# Designing a minibinder against a YCII-related domain-containing protein

The target is a YCII-related domain-containing protein from Actinomycetes.

Target sequence: MYLAVTAYRNGQLPPQPAVEEHWCYLDARYAERRLLCSGPQRAGTGGVLVVRAEDEESARALLDGDPLVRDGHVSYTLTAFRATRAADRAWVDP

Starting binder: SKLVDKAIKAAREVPRNPGAEKILKESLAGLEERKKKGGNITRLETFRAASSIVDALRKIAAGSPSSSEVAKKAREAIEVLNQIIAPLIY

Computed backbone of the complex, before any changes:
């Protein structure tokens, strides 16, 4: 599992067409069960995503494919973790 | 809803110029109508309305000296609108 934290570059929100493409991208990754959940940070500085990936390379490929990252509107950090507890193991088990 | 009220108020306090006033008025009316209807305001509709208001305010600010009251009020309104827009992205 990977925790991704994104940040808007220069505090600037992405343009409308890029955000609409980003929503389509996230919807597809949810359909593939590669995302567990995501949402905006309360400070409004970016988002948080919980990524199901086998390794860091796969998690980075998922994030780098996001139009917001691809087009340079956001940057991100990744933290690897193992889900030892979950409300539903089907969300976190392979 | 309280944040939407704040954004509408801030945008309305910006001194008007003809170049962007029509877009600003239409976008504000759209956002306020959807707020009043409650329920089925879509993420896409809210995002598009707020983004249109930001675009109009940026044009107003660009048409004024950066230290002017118009430009300062426009930037303040943009910051409030961004608080509506940012949560919709993720």
């Amino acid at each position: 599992m990977y925790l991704a934290v994104t940040a808007y570059r220069n505090g600037q929100l992405p343009p409308q067409p890029a955000v609409e493409e980003h929503w389509c991208y996230l919807d597809a990754r949810y359909a593939e069960r590669r995302l567990l959940c995501s949402g905006p940070q309360r400070a409004g500085t970016g988002g948080v995503l919980v990524v199901r990936a086998e390794d860091e390379e796969s998690a980075r490929a998922l994030l780098d494919g996001d139009p917001l990252v691809r087009d340079g509107h956001v940057s991100y950090t990744l933290t690897a973790f193992r889900a030892t507890r979950a409300a539903d193991r089907a969300w976190v088990d392979p | 809803s309280k944040l939407v009220d704040k954004a509408i108020k801030a945008a309305r306090e910006v001194p008007r110029n003809p170049g962007a006033e029509k877009i600003l008025k239409e976008s504000l009316a759209g956002l306020e109508e959807r707020k009043k209807k409650g329920g089925n305001i879509t993420r896409l509709e809210t995002f598009r309305a707020a983004s249109s208001i930001v675009d109009a305010l940026r044009k107003i600010a660009a048409g004024s000296p950066s230290s002017s009251e118009v430009a300062k009020k426009a930037r303040e309104a943009i910051e409030v609108l961004n608080q509506i827009i940012a949560p919709l992205i993720y």

All structures and binding effects described here are computed predictions, not measurements.

## Round 1: Y90E

With Y90E, the binder is predicted to be looser than the starting design, which remains the reference. Binder Y90 hydrogen-bonds to target T6 and packs against T6, Y8, H22, G39, P40, G46, G47, L49 and L68. The variant cannot be placed reliably, but a charged glutamate is probably a poor substitute for an aromatic ring in this largely nonpolar pocket.

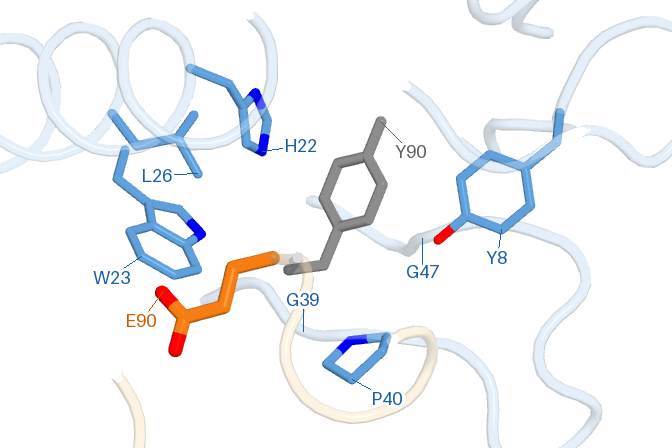
Y90E, with the old side chain in gray, the new one in orange, and target residues including Y8, H22 and P40 in blue. Only one of the repeated predictions is pictured each time, with dashes for its possible hydrogen bonds; the discussion ignores those that don't recur across predictions.

## Round 2: A86N

According to the model, A86N likely diminishes binding, and it is dropped. A86, in binder helix 4, rests against target L13. No dependable arrangement emerges with asparagine, whose larger, polar side chain may fit poorly beside that leucine.

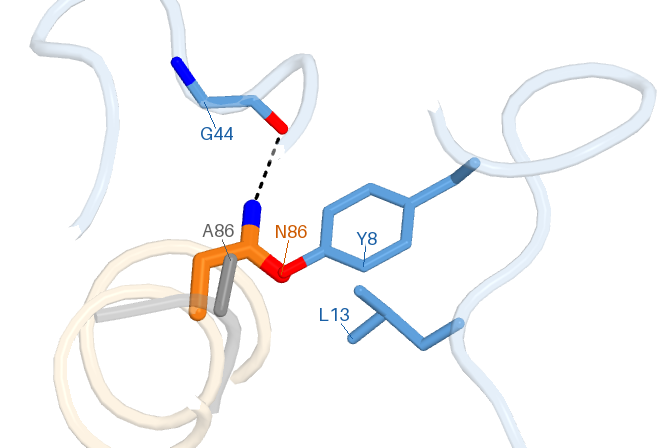
A86N beside target Y8, L13 and G44.

## Round 3: L44S/N82I/I85W

The L44S/N82I/I85W edits are predicted to compromise affinity and are not kept. In the reference, L44 of binder helix 3 lies against target W23, while binder N82 and I85 meet target L13. The variant's placement is uncertain. Lost packing at serine or crowding by tryptophan could contribute, but the effects cannot be separated.

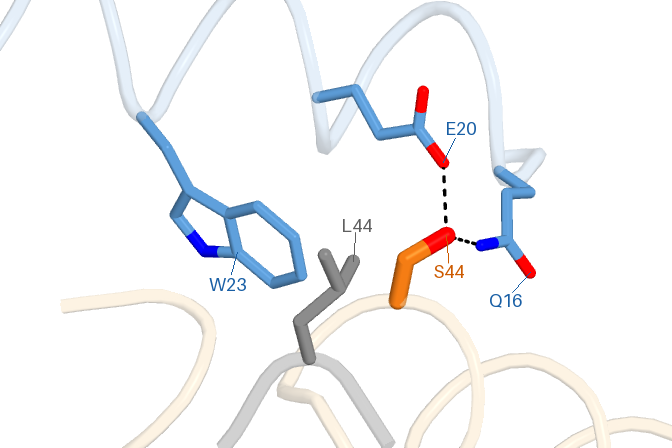
L44S beside target Q16, E20 and W23.

## Round 4: R48K

R48K leaves predicted binding on par with the reference, so arginine stays. R48, in binder helix 3, forms a salt bridge with target E20, whereas lysine makes no lasting contact. Positive charge near E20 may therefore be enough, even without a fixed pairing.

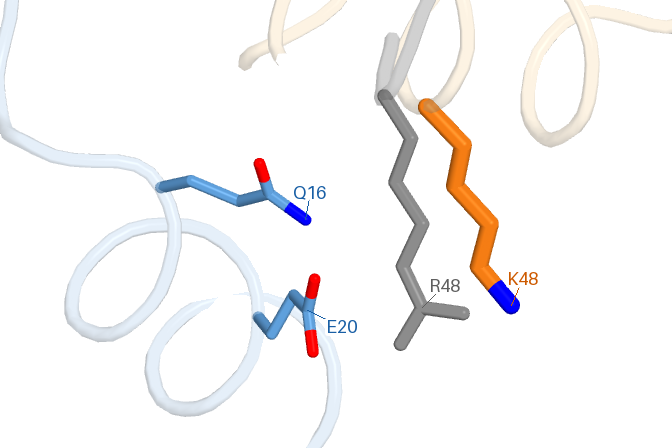
R48K near target Q16 and E20.

## Round 5: I89R

The model indicates that I89R greatly diminishes binding, and isoleucine is retained. I89, in the binder's terminal loop, packs against target Y8 and V19 and makes backbone hydrogen bonds to target H22 and W23. The variant has no well-defined binding position, plausibly because a long, charged side chain does not suit this hydrophobic site.

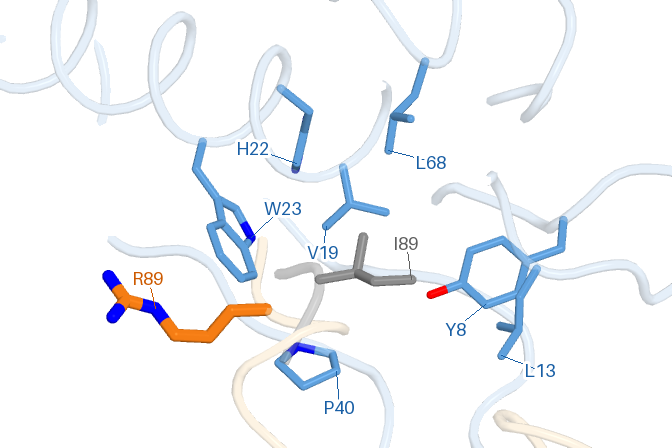
I89R among target Y8, V19, H22 and W23.

## Round 6: R48S/N82W/L88F

R48S/N82W/L88F is expected to lower affinity and is set aside. In the reference, binder R48 pairs with target E20, binder N82 touches target L13, and binder L88 makes a backbone hydrogen bond to target W23. The new contacts are unresolved. Serine removes a charge and the aromatic rings add bulk, but no single edit can be blamed.

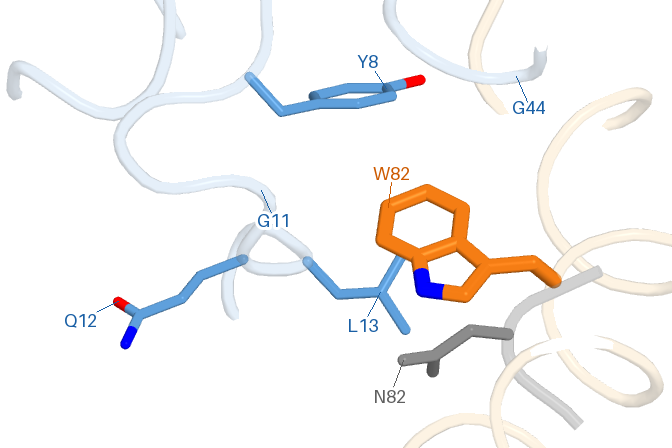
N82W near target Y8, Q12 and L13.

## Round 7: L44R

With L44R, the binder is predicted to be far tighter, and it becomes the reference. Like leucine, binder R44 packs against target W23, but it also forms a salt bridge with target D27. Arginine probably suits this site because it can cover the ring while reaching the carboxylate. Elsewhere, binder I89 gains contact with target P14, binder L88 loses its hydrogen bond to target W23, and binder Y90 loses contact with target L49.

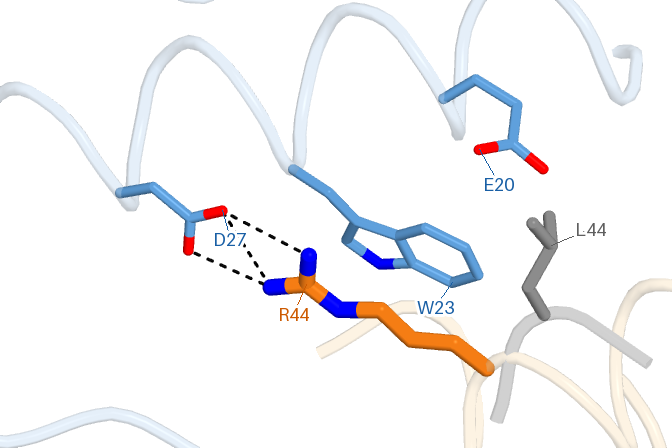
L44R beside target E20, W23 and D27.

## Round 8: R44L/R48N/P87I

In the model, R44L/R48N/P87I sharply diminishes binding, so the reference stands. Binder L44 touches target Q16, E20 and W23, binder N48 touches target Q16, and binder I87 keeps proline's contact with target P40. The salt bridges to target D27 and E20 both disappear. Their loss is a plausible cause, although the edits are not isolated and neighboring contacts also shift.

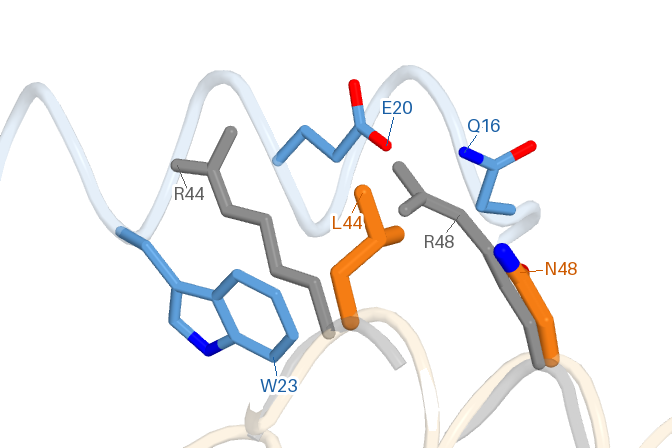
R44L and R48N near target Q16, E20 and W23, with the old binder laid onto the new pose.

## Round 9: A86W

The A86W edit compromises computed affinity and is dropped. In the current reference, binder A86 makes a backbone hydrogen bond to target Y8 and packs against L13 and G44. Tryptophan keeps these and adds packing with target Y8, G11 and T45, while binder N82 loses target L13. The contacts do not readily explain the decline, though the bulky ring may disturb how the helix sits.

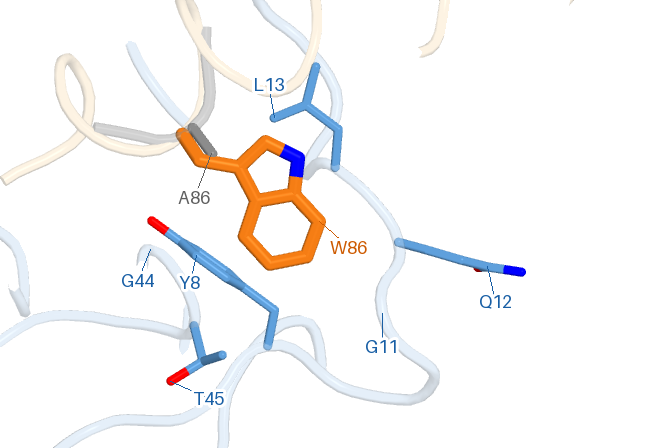
A86W among target Y8, G11, L13, G44 and T45.

## Round 10: A86D

A86D gives a binder predicted to be far looser than the reference, and alanine stays. The variant cannot be positioned with confidence. Aspartate would put a charge where alanine fits against target L13 and G44, probably at a high cost in lost hydration.

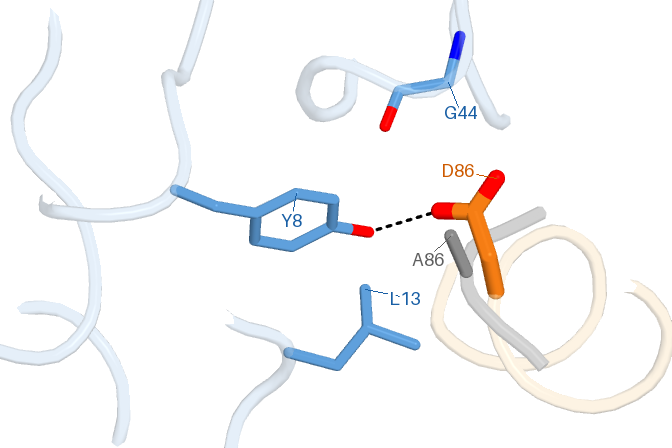
A86D beside target Y8, L13 and G44.

## Round 11: N82Q

The model suggests that N82Q has little effect on binding, and the reference is unchanged. Both amide side chains reach from binder helix 4 to target L13, so the extra methylene appears to be tolerated without adding anything useful.

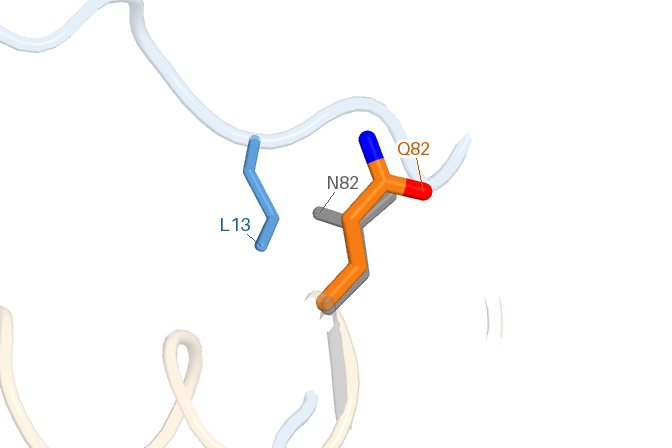
N82Q beside target L13.

## Round 12: R48E

The R48E edit is predicted to compromise affinity severely and is rejected. The salt bridge to target E20 gives way to two negative charges close together, which probably repel. Binder Y90 regains contact with target L49, while binder A86 loses target G44.

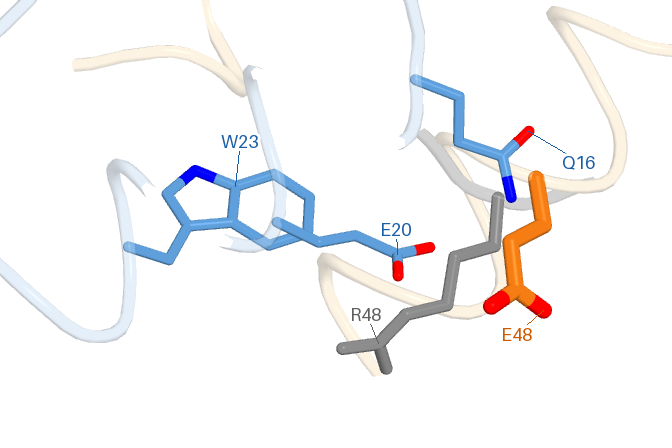
R48E near target Q16, E20 and W23.

## Round 13: R48Q

With R48Q, modelled binding is far looser, so arginine is kept. Glutamine hydrogen-bonds to target E20 in place of the salt bridge, and binder I89 loses contact with target P14. Since lysine is tolerated in the starting design, positive charge seems to matter more here than direct contact alone.

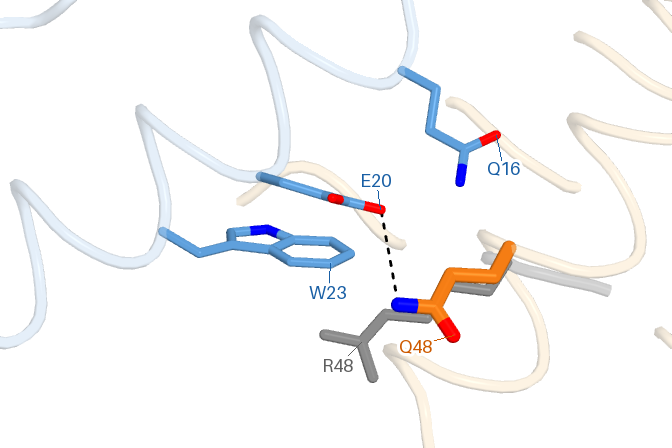
R48Q near target Q16, E20 and W23.

## Round 14: P87L

According to the model, P87L likely enhances binding, and it joins the reference. P87, in binder helix 4, packs against target P40, whereas leucine only grazes target P40, Q41, R42 and G44. Binder A86 also loses its backbone hydrogen bond to target Y8. These contacts do not explain the gain; removing proline may let the end of the helix settle more favorably.

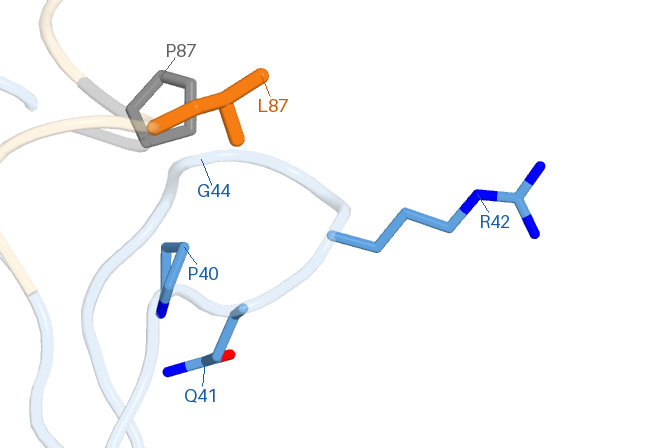
P87L beside target P40, Q41, R42 and G44.

## Round 15: S66E

The S66E edit is expected to leave affinity about the same and is not carried forward. Neither side chain at this binder loop position keeps contact with the target, which may be why the added charge matters little.

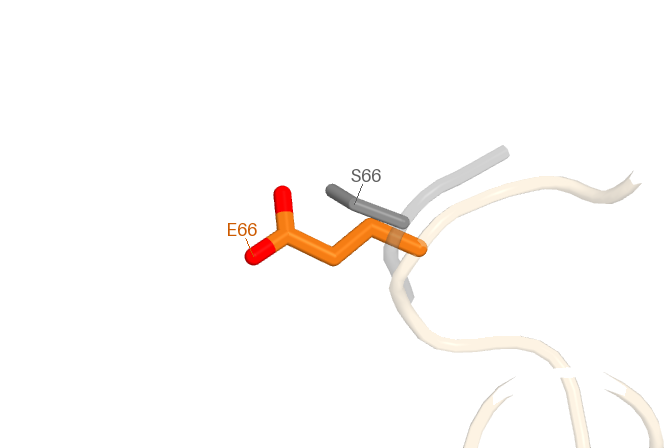
S66E, with no target residue close enough to be drawn.

## Round 16: V4I/G30I/I41V

V4I/G30I/I41V yields a binder predicted to be tighter, and it becomes the reference. The positions lie in binder helix 1, helix 2 and a loop, respectively, and none steadily touches the target before or after. Binder L87 now packs against target R42. Better internal packing or helix stability could act indirectly, but the credit belongs to the set.

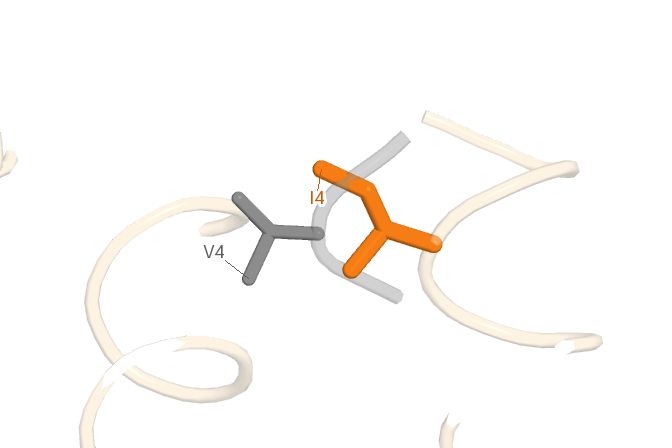
V4I, with the old binder laid onto the new pose and no target residue close enough to be drawn.

## Round 17: I89Y

The model indicates that I89Y greatly diminishes binding, and it is discarded. Binder I89 nestles against target Y8, P14 and V19, with backbone hydrogen bonds to H22 and W23. No reliable complex emerges with tyrosine. Together with I89R, this suggests a site with little tolerance for larger, more polar side chains.

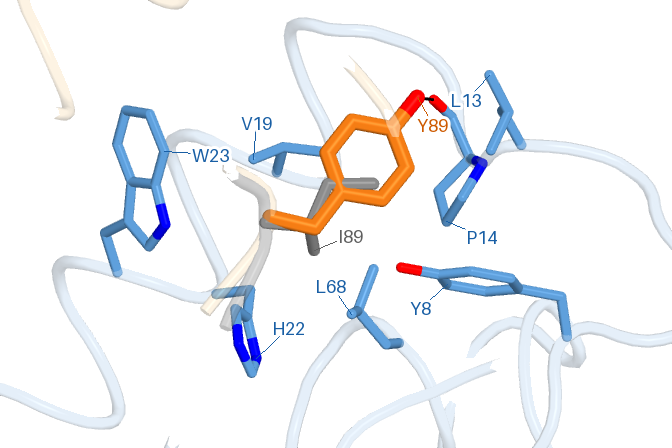
I89Y among target Y8, P14, V19, H22 and W23.

## Round 18: L3K/A86R/L87P

The L3K/A86R/L87P edits are predicted to reduce affinity greatly and are not kept. Binder position 3 has no stable target contact either way. Binder R86 keeps alanine's packing with target L13 and G44 and adds a hydrogen bond to the G44 backbone, while binder position 87 trades target R42 for P40. Binder I89 and Y90 lose target P14 and L49, respectively. Bulk at 86 and the restored proline may both contribute, as earlier single edits suggest.

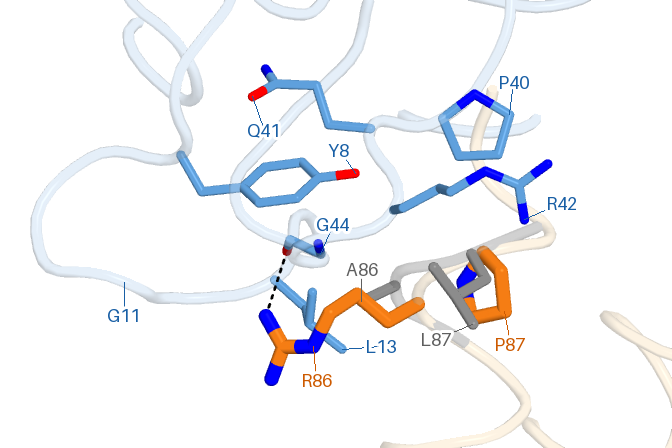
A86R and L87P near target L13, P40, R42 and G44.

## The final design

The best design is the reference from round 16, carrying V4I/G30I/I41V/L44R/P87L. It is predicted to bind far better than the start, and its interface is modelled with confidence.

Final binder: SKLIDKAIKAAREVPRNPGAEKILKESLAILEERKKKGGNVTRRETFRAASSIVDALRKIAAGSPSSSEVAKKAREAIEVLNQIIALLIY

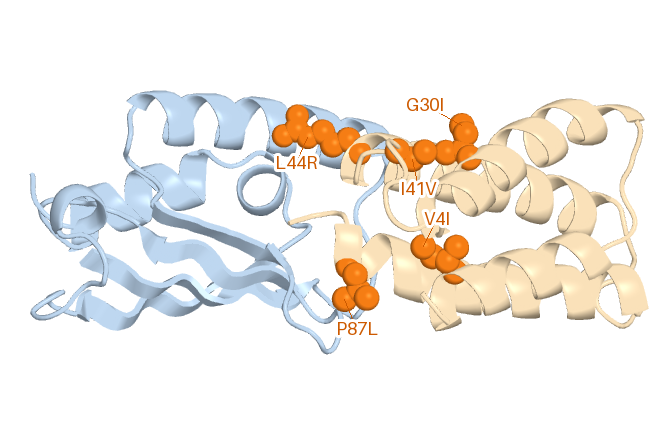
The final complex, with the target in pale blue, the binder in pale orange, and side chains that differ from the start as orange spheres.

## What this target wants from a binder

The predictions favor positive charge on binder helix 3: R44 to cover target W23 and pair with D27, and arginine or perhaps lysine at 48 to face target E20. Between them, binder F47, which is never edited, packs against target Q16, V19 and W23. Glutamate and glutamine at binder position 48 are strongly disfavored.

At the binder's C-terminus, the predictions favor a small alanine at 86, leucine over proline at 87, an aliphatic isoleucine at 89, and tyrosine at 90 to fill the pocket around target T6, Y8 and H22. Binder N82 and I85 cover target L13, with glutamine also tolerated at 82. Edits away from the interface can help too. The substitutions to avoid, by these predictions, are larger or charged residues at 86, arginine or tyrosine at 89, and glutamate at 90.